# An antibody against a DUF7673 domain, candidate by candidate

The surface covered by this antibody was a patchwork of helix and loop, where glutamines, arginines and aspartates surrounded a small glycine. It belonged to a DUF7673 domain-containing protein from Pseudomonadota. All structures and effects on binding described here came from computer prediction, not from experiments.

The target sequence: MATRAREREQRLQRLPEIRLEGEAALRRLLPIAQRDTGQSGVIARFLLNMYNGDRFPFDLTDLRRLDYDVFDDCMAVLKMDFQPEKEVHRYFQNGGAIWEQLAQDWNFKDFGNQGWR

The starting antibody Fv: VH: DVQLQESGPSLVKPSQTLSLTCSVTGDSITSRAWSWIRKFPGNRLEYMGYVNSSGLTYYNPSLKSRISITRDTSKNQYYLDLNSVTTEDTATYYCANGGLDYWGQGTLVTVSA VL: DIVLTQSPATLSVTPGNSVSLSCRASQSVSDFLHWYQQKSHESPRLLIKAATTLMSGIPSRFSGSGSGTDFTLSINSVETEDFGMYFCQQDFKDPLTFGGGTKLEIK

Computed backbone of the complex, before any changes:
């Protein structure tokens, strides 16, 4: 009882820091996803998955292919999104348009447009 | 089937701007990134930069502010401008898609007085 | 910049024999290492993507291995059409870089 209550309080106290670090990581990742490196493709798919997982599935083993600092930034974004205040694209002005352009730039298969059955 | 073809002058004088055109067929120039690469005498390849489908550019820092990559979507073409050339810029210039799996034929550009 | 060092610079081989070409990166590039062939008067052709993935239309005698810093392109039973230059290329980080090449020539 006391141990669980203390752990929950510690998590709540760290939440502002988690959100600050997650937003900073997100702001580092997006420009990289807009480049044309192999890591850019992995990051772009990761960010699109966070935006809409039904449309853009992500293979978690692709995270093994990232540099250490990029992997850590992905983890910071996931940690923030565990208890979200808003969706990842909402941290950017015109974020919806930015993410849809990212999807078009990489031409990933979009599973949201599967026909009606 | 994507096809790329370089065009432009084969001879440029030092201090001038080297300007090349890449004509793309079989795909829209706005659907992917497009790159410039050059091959020096002695078989050294250098990645120069790209323009992505949204029009954002990346330039190799080795070229600094000398390089500009632009496009004309109505002509389905993209361009290389390299300013203030020297004889060290003599190379075969290639256009390619961003994944570097479709390449043009290459065009030799000689920089000579 | 990530430096890719290819060895040997020149490799002389009799058709029918097998060869291995080396590419070493100055720092890890994960599996973002690609192999190209360039014959005289031709543009580069992508053979192997992501260290090990053989591109469509490339003969199965070509194979790639390695990850991190050490990579190998292998050609089983070299044919006369295989002679030319071979380049490795990394796209792990900007700027994208190429190795200095290995020339495969007839012995």

Residues are numbered sequentially along each chain, without an antibody numbering scheme. Binder residues are labelled heavy or light, and all others belong to the target.

At the start, the heavy chain lay over Q34, R35 and D36 and reached the helix carrying Q101 and D105. The light chain covered G38, Q39 and the stretch from R65 to D67. A script chose the mutations, applying each set to the best design so far.

## 1. Heavy S54N, light D31N

Heavy S54N with light D31N ranked far lower than the starting design.

In CDR-H2, heavy N54 stayed against Q101 and added a hydrogen bond to D105, although heavy S53 stopped packing there. In CDR-L1, the salt bridge from light D31 to R65 became a neutral hydrogen bond, and light S30 lost its bond to the R65 backbone. Removing the charge that complemented this arginine was a plausible cost.

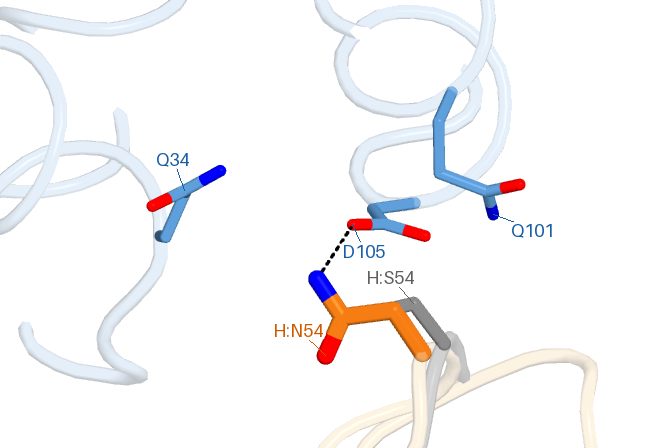
Heavy S54N near Q34, Q101 and D105, with the old side chain gray, the new one orange and target residues blue. In every panel, a dashed line is a polar contact in that particular model; the discussion ignores those that don't recur across predictions.

## 2. Heavy S31N, light S30G, light D91R

The predicted effect of heavy S31N, light S30G and light D91R was negative.

Heavy N31 remained peripheral, while light G30 gave up the serine's hold on R65. In CDR-L3, light R91 formed a salt bridge with D36 and kept the backbone-to-backbone bond to G38. However, light F32 no longer rested against Q39, nor light K93 against D67. The new charge pair apparently did not repay these losses.

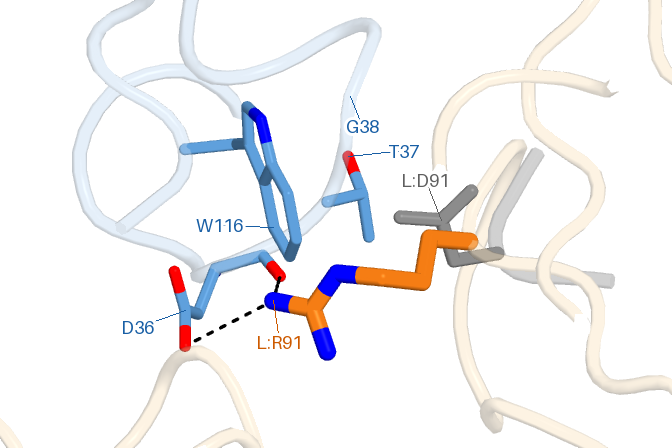
Light D91R with D36, T37, G38 and W116.

## 3. Light S30A, D31E, F92E

This candidate combined light S30A, D31E and F92E, and it ranked much lower.

It could not be placed reliably, so only the old contacts offered clues. Light S30 and D31 had held R65, and the ring of light F92 had covered Q39, L66 and D67. A glutamate replacing that ring would bring negative charge toward D67, a likely mismatch.

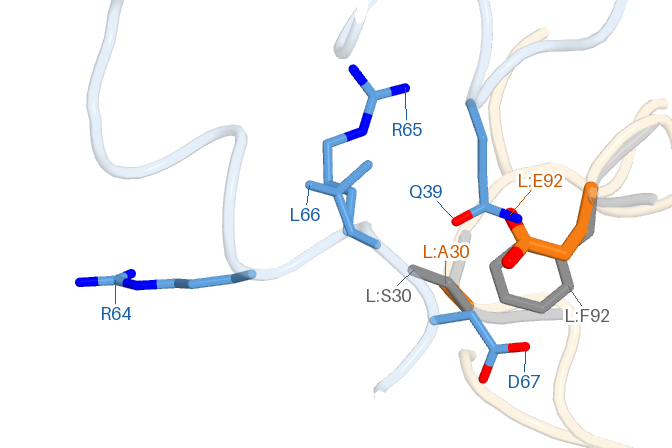
Light F92E and S30A laid onto the earlier design's pose, near Q39, R65, L66 and D67.

## 4. Heavy S31N, light A50P

Heavy S31N and light A50P together ranked higher, and this candidate became the best design so far.

The contacts did not explain the gain. Heavy position 31 only grazed Q104 and D105, before and after, and light position 50 was similarly marginal at R65. Proline might have steadied CDR-L2, but that remained conjecture.

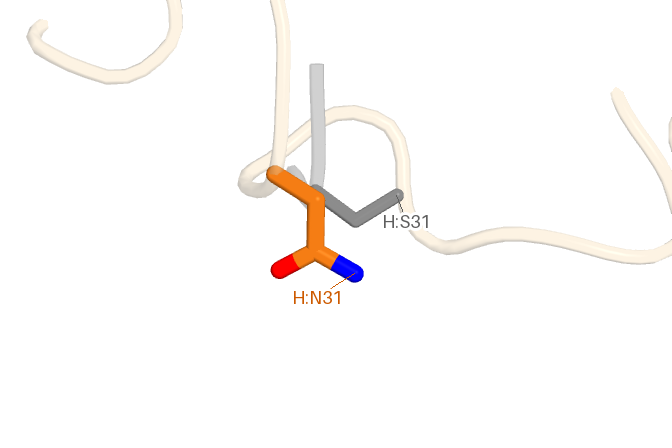
Heavy S31N, with no target residue close enough to be drawn.

## 5. Heavy Y50W, S54N; light D91V, K93R

With heavy Y50W and S54N plus light D91V and K93R, the predicted effect was strongly negative.

Heavy W50 spread across Q34, R35 and D36 but lacked the tyrosine's bond to the D36 backbone, and heavy N54 made only glancing contact. Light R93 preserved the salt bridge with D67, while light V91 held G38 through its backbone alone. Heavy A33 also loosened from D36, and light S30 and D31 from R65, suggesting a poorer fit for both chains.

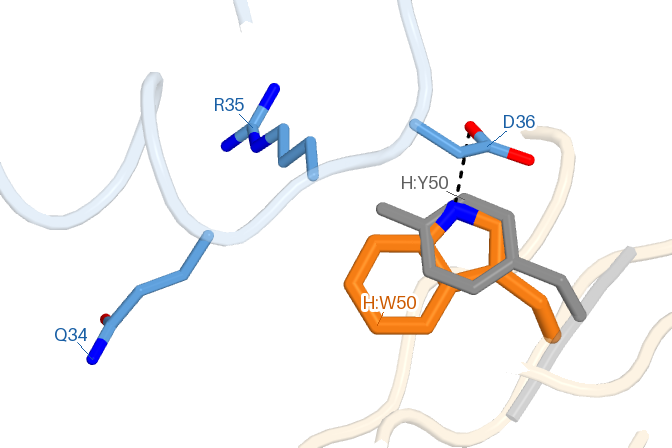
Heavy Y50W beside Q34, R35 and D36.

## 6. Heavy S53K; light F32L, F92M, D94E

Heavy S53K, joined by light F32L, F92M and D94E, ranked far below the best design so far.

No dependable binding arrangement emerged. Heavy S53 had hydrogen-bonded to D105, the light F32 and F92 rings had both lain against Q39, and light D94 had only skimmed R35. Leucine and methionine are hydrophobic but lack a flat aromatic face, which may have mattered here.

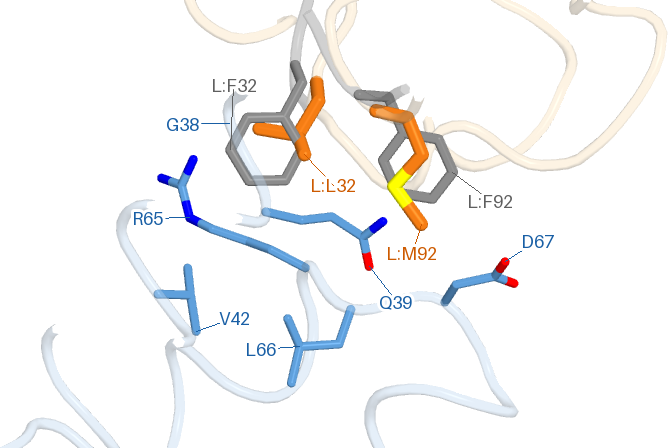
Light F92M and F32L around G38, Q39, R65 and D67.

## 7. Light S30L, D31N, D91R, K93P

The light mutations S30L, D31N, D91R and K93P had a large negative predicted effect.

The antibody's position was again uncertain. These changes removed the charges paired with R65 and D67, and placed a rigid proline near the CDR-L3 backbone that had bonded to G38. Any of these could have contributed.

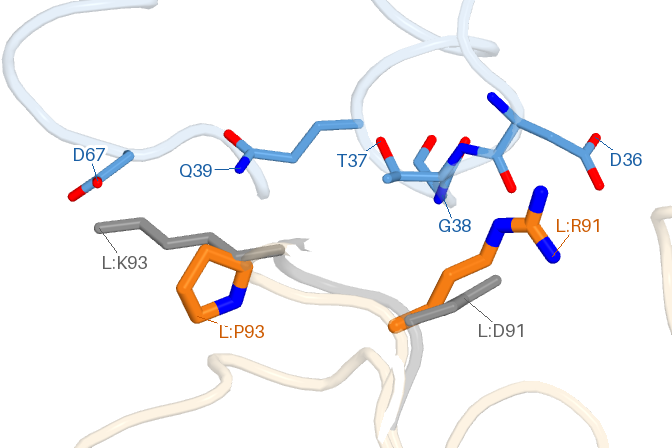
Light D91R and K93P laid onto the earlier design's pose, near D36, G38, Q39 and D67.

## 8. Heavy Y50R; light D31E, F32L, P50L

Next came heavy Y50R with light D31E, F32L and P50L, which ranked much lower.

Without a trustworthy model of the complex, explanations were tentative. Heavy Y50 had lain against R35 and D36, where an arginine could meet repulsion as well as attraction. The light mutations all surrounded R65, lengthening its acidic partner and removing the ring beside it.

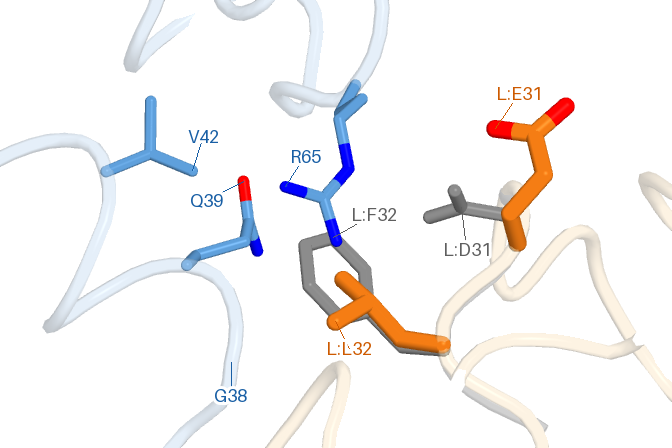
Light F32L and D31E laid onto the earlier design's pose, near G38, Q39, V42 and R65.

## 9. Heavy A33L, G98A; light F32D

For heavy A33L and G98A with light F32D, the predicted effect was sharply negative.

Light D32 gained a salt bridge to R65 but surrendered the ring's packing against G38, Q39 and R65. Heavy L33 still met D36, and heavy A98 hardly reached it. The antibody shifted, losing contacts from heavy Y50 to D36, heavy N52 to Q34 and light S30 to R65. Extra charge seemed a poor substitute for a well-fitted surface.

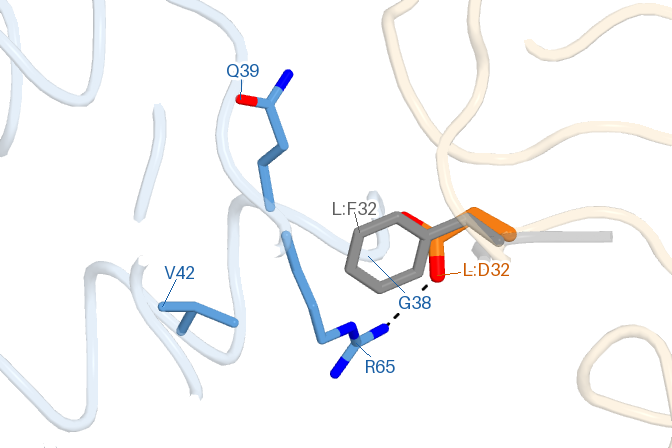
Light F32D with G38, Q39, V42 and R65.

## 10. Light F32Y, D91L, K93H

Light F32Y, D91L and K93H ranked far lower as a group.

Their placement on the target was unresolved. Tyrosine retained the ring that had covered G38 and Q39, leucine replaced a polar residue beside G38, and mostly neutral histidine replaced the lysine paired with D67. Keeping an aromatic ring was therefore not enough in this combination.

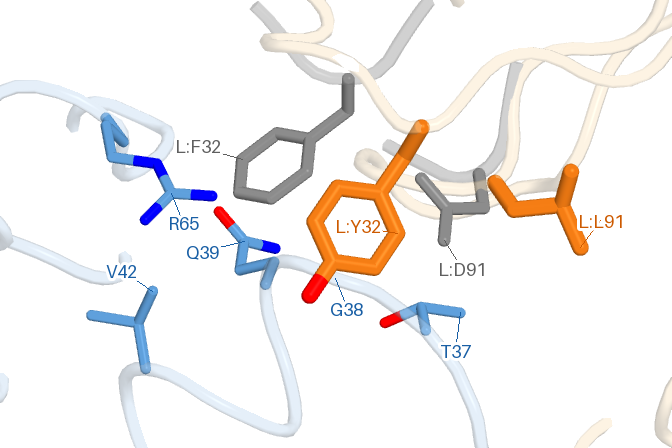
Light F32Y and D91L near T37, G38, Q39 and R65.

## 11. Heavy Y50E, N52D, G98A; light P50D

A large drop in rank followed heavy Y50E, N52D and G98A with light P50D.

Heavy E50 formed a salt bridge with R35, light D50 formed one with R65, and heavy A98 now pressed against D36. But heavy E50 also sat near the acidic D36, while heavy D52 lost the asparagine's bond to the Q34 backbone and approached D105. With opposite charges so closely interspersed on this target, the added acids probably brought repulsion along with attraction.

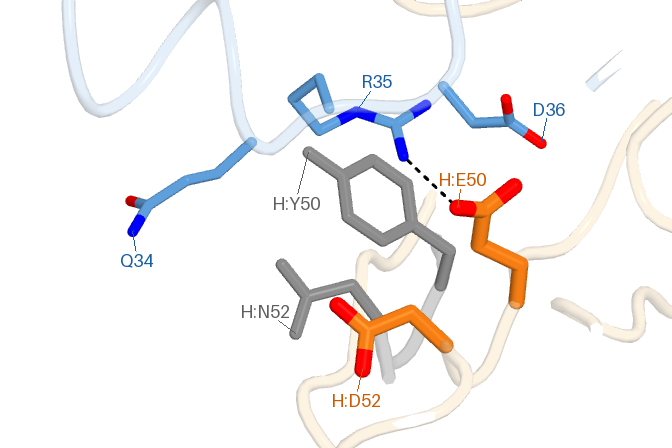
Heavy Y50E and N52D beside Q34, R35 and D36.

## 12. Heavy N31R, R32G, S54N; light S30N

Heavy N31R, R32G and S54N with light S30N had a positive predicted effect, and all were carried forward.

In CDR-H1, heavy R31 now lay against Q104. Heavy G32, replacing an arginine that had made only faint contacts, bonded to D105 through its backbone. Heavy T30 gained a backbone bond to Q101, heavy S53 packed there too, and framework residue heavy Y47 bonded to D36, although heavy A33 lost its packing. Heavy N54 stayed marginal, and light N30 preserved the serine's contacts with R65.

Glycine may have let the loop settle against the helix, though its contribution was not isolated.

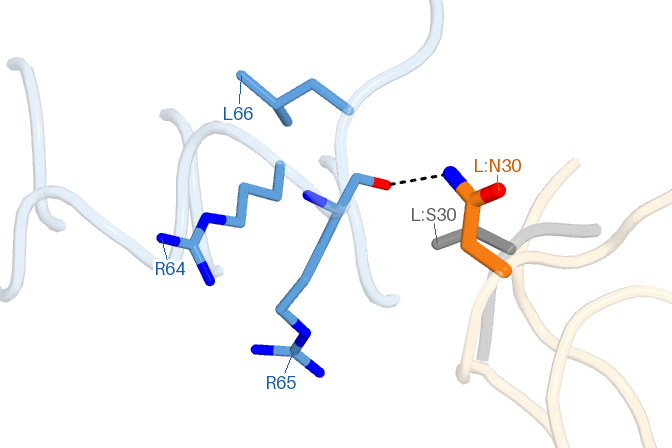
Light S30N next to R64, R65 and L66.

## 13. Heavy Y50F, L100H; light L96F

The candidate with heavy Y50F, heavy L100H and light L96F ranked higher and took over as the best design so far.

Heavy F50 kept its ring against R35 and D36. The tyrosine had already stopped bonding to D36 in the preceding design, so its hydroxyl was plausibly dispensable. Light F96 fitted against D36 and T37, which leucine had scarcely reached. Heavy position 100 made no consistent contact in either form.

Heavy L56 and Y58 gained packing with Q34 and R35, respectively, and light D94 no longer sat close to the like charge of D36. Light F92 lost its backbone bond to Q39. Overall, the gain was consistent with a snugger enclosure of the R35–T37 loop.

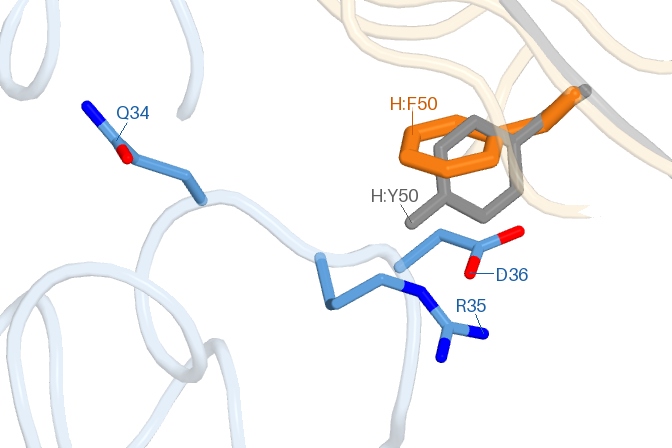
Heavy Y50F beside Q34, R35 and D36.

## 14. Light F32R, F92H, F96L

Making light F32R, F92H and F96L gave a strongly negative predicted effect.

Light R32 retained contact with G38 but not Q39 or R65, and light L96 fell back from D36 and T37. Light H92 made hydrogen bonds to Q39 and D67. Meanwhile, the backbone bonds from heavy T30 and G32 to the helix disappeared. The phenylalanines may together have helped seat the whole antibody.

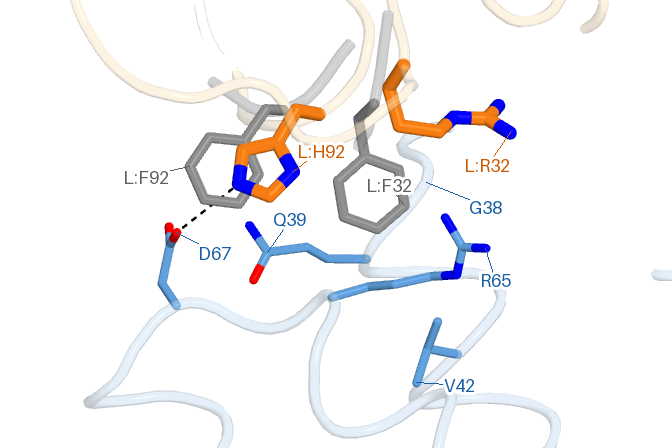
Light F92H and F32R around G38, Q39, R65 and D67.

## 15. Heavy G32A; light N30D, D31S

Heavy G32A with light N30D and D31S ranked far lower.

The salt bridge to R65 moved to light D30, leaving light S31 with a hydrogen bond. Heavy A32 lost the backbone bond to D105, and contacts from heavy T30, R31 and Y47 also vanished. Even a methyl group might have disturbed CDR-H1, although relocating the light chain's charge could also have been responsible.

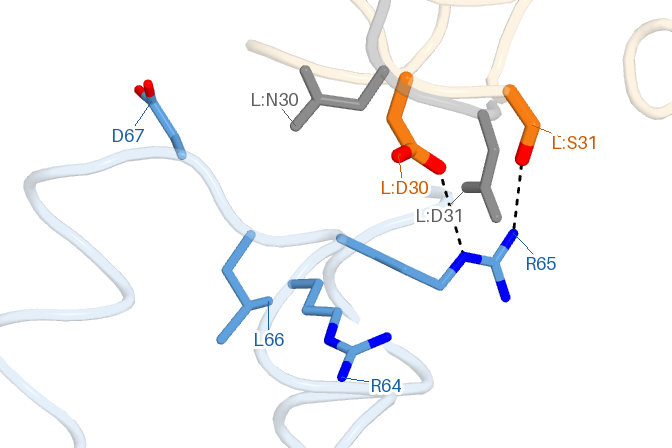
Light N30D and D31S with R64, R65, L66 and D67.

## 16. Heavy R31V, S53P; light F92Q, F96G

The predicted effect of heavy R31V and S53P with light F92Q and F96G was large and negative.

Heavy V31 touched N107 instead of Q104. Heavy P53 rested against D105 but lacked the serine's hydrogen bonds to it and Q101, and heavy T30 and G32 lost their bonds too. Light Q92 traded aromatic packing for hydrogen bonds to Q39 and D67, while light G96 left D36 and T37 without its cover. Both chains appeared to have lost useful support.

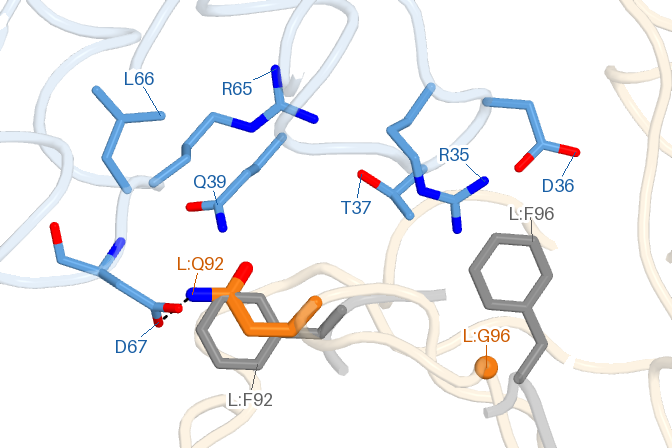
Light F92Q and F96G near D36, T37, Q39 and D67.

## The resulting design

Candidate 13 was the best overall. It ranked far higher than the start and had a confidently predicted interface. It carried heavy S31R, R32G, Y50F, S54N and L100H, and light S30N, A50P and L96F.

Its sequence: VH: DVQLQESGPSLVKPSQTLSLTCSVTGDSITRGAWSWIRKFPGNRLEYMGFVNSNGLTYYNPSLKSRISITRDTSKNQYYLDLNSVTTEDTATYYCANGGHDYWGQGTLVTVSA VL: DIVLTQSPATLSVTPGNSVSLSCRASQSVNDFLHWYQQKSHESPRLLIKPATTLMSGIPSRFSGSGSGTDFTLSINSVETEDFGMYFCQQDFKDPFTFGGGTKLEIK

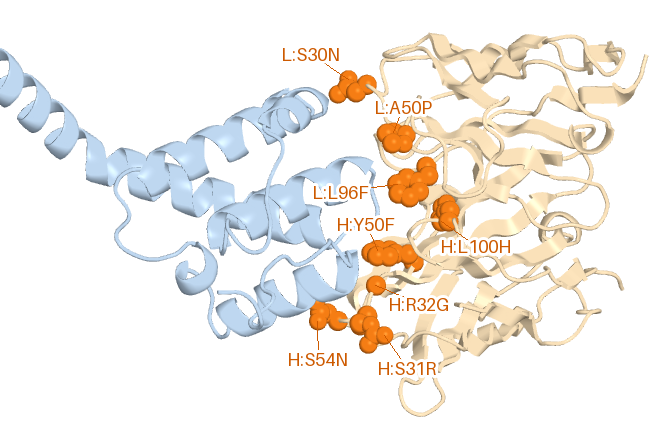
The final complex, with the target pale blue, the binder pale orange and side chains that differ from the start as orange spheres.

## What this target wanted

Because mutations came in groups, these preferences remained inferences. The predictions favored aromatic cover across the middle of the site: heavy F50 and Y58 around R35 and D36, light F96 against D36 and T37, light F32 over G38, Q39 and R65, and light F92 against Q39 and D67. Every candidate that replaced light F32 or F92 ranked far lower.

They also favored precisely placed charges, with light D31 opposite R65, light K93 opposite D67 and light D94 opposite R35. Small polar residues supplied hydrogen bonds, from light N30 and D91 and heavy N52 to the target's backbone, and from heavy S53 to Q101 and D105. Along that helix, the favored CDR-H1 had glycine at heavy 32, its backbone free to bond, and a long arginine at heavy 31 against Q104.

The predictions argued against trading rings for polar side chains, neutralizing or moving the established charges, and adding acids near D36, D67 or D105. New salt bridges repeatedly appeared in lower-ranked candidates, so a charge pair was worth considering only if the surrounding packing and backbone bonds survived.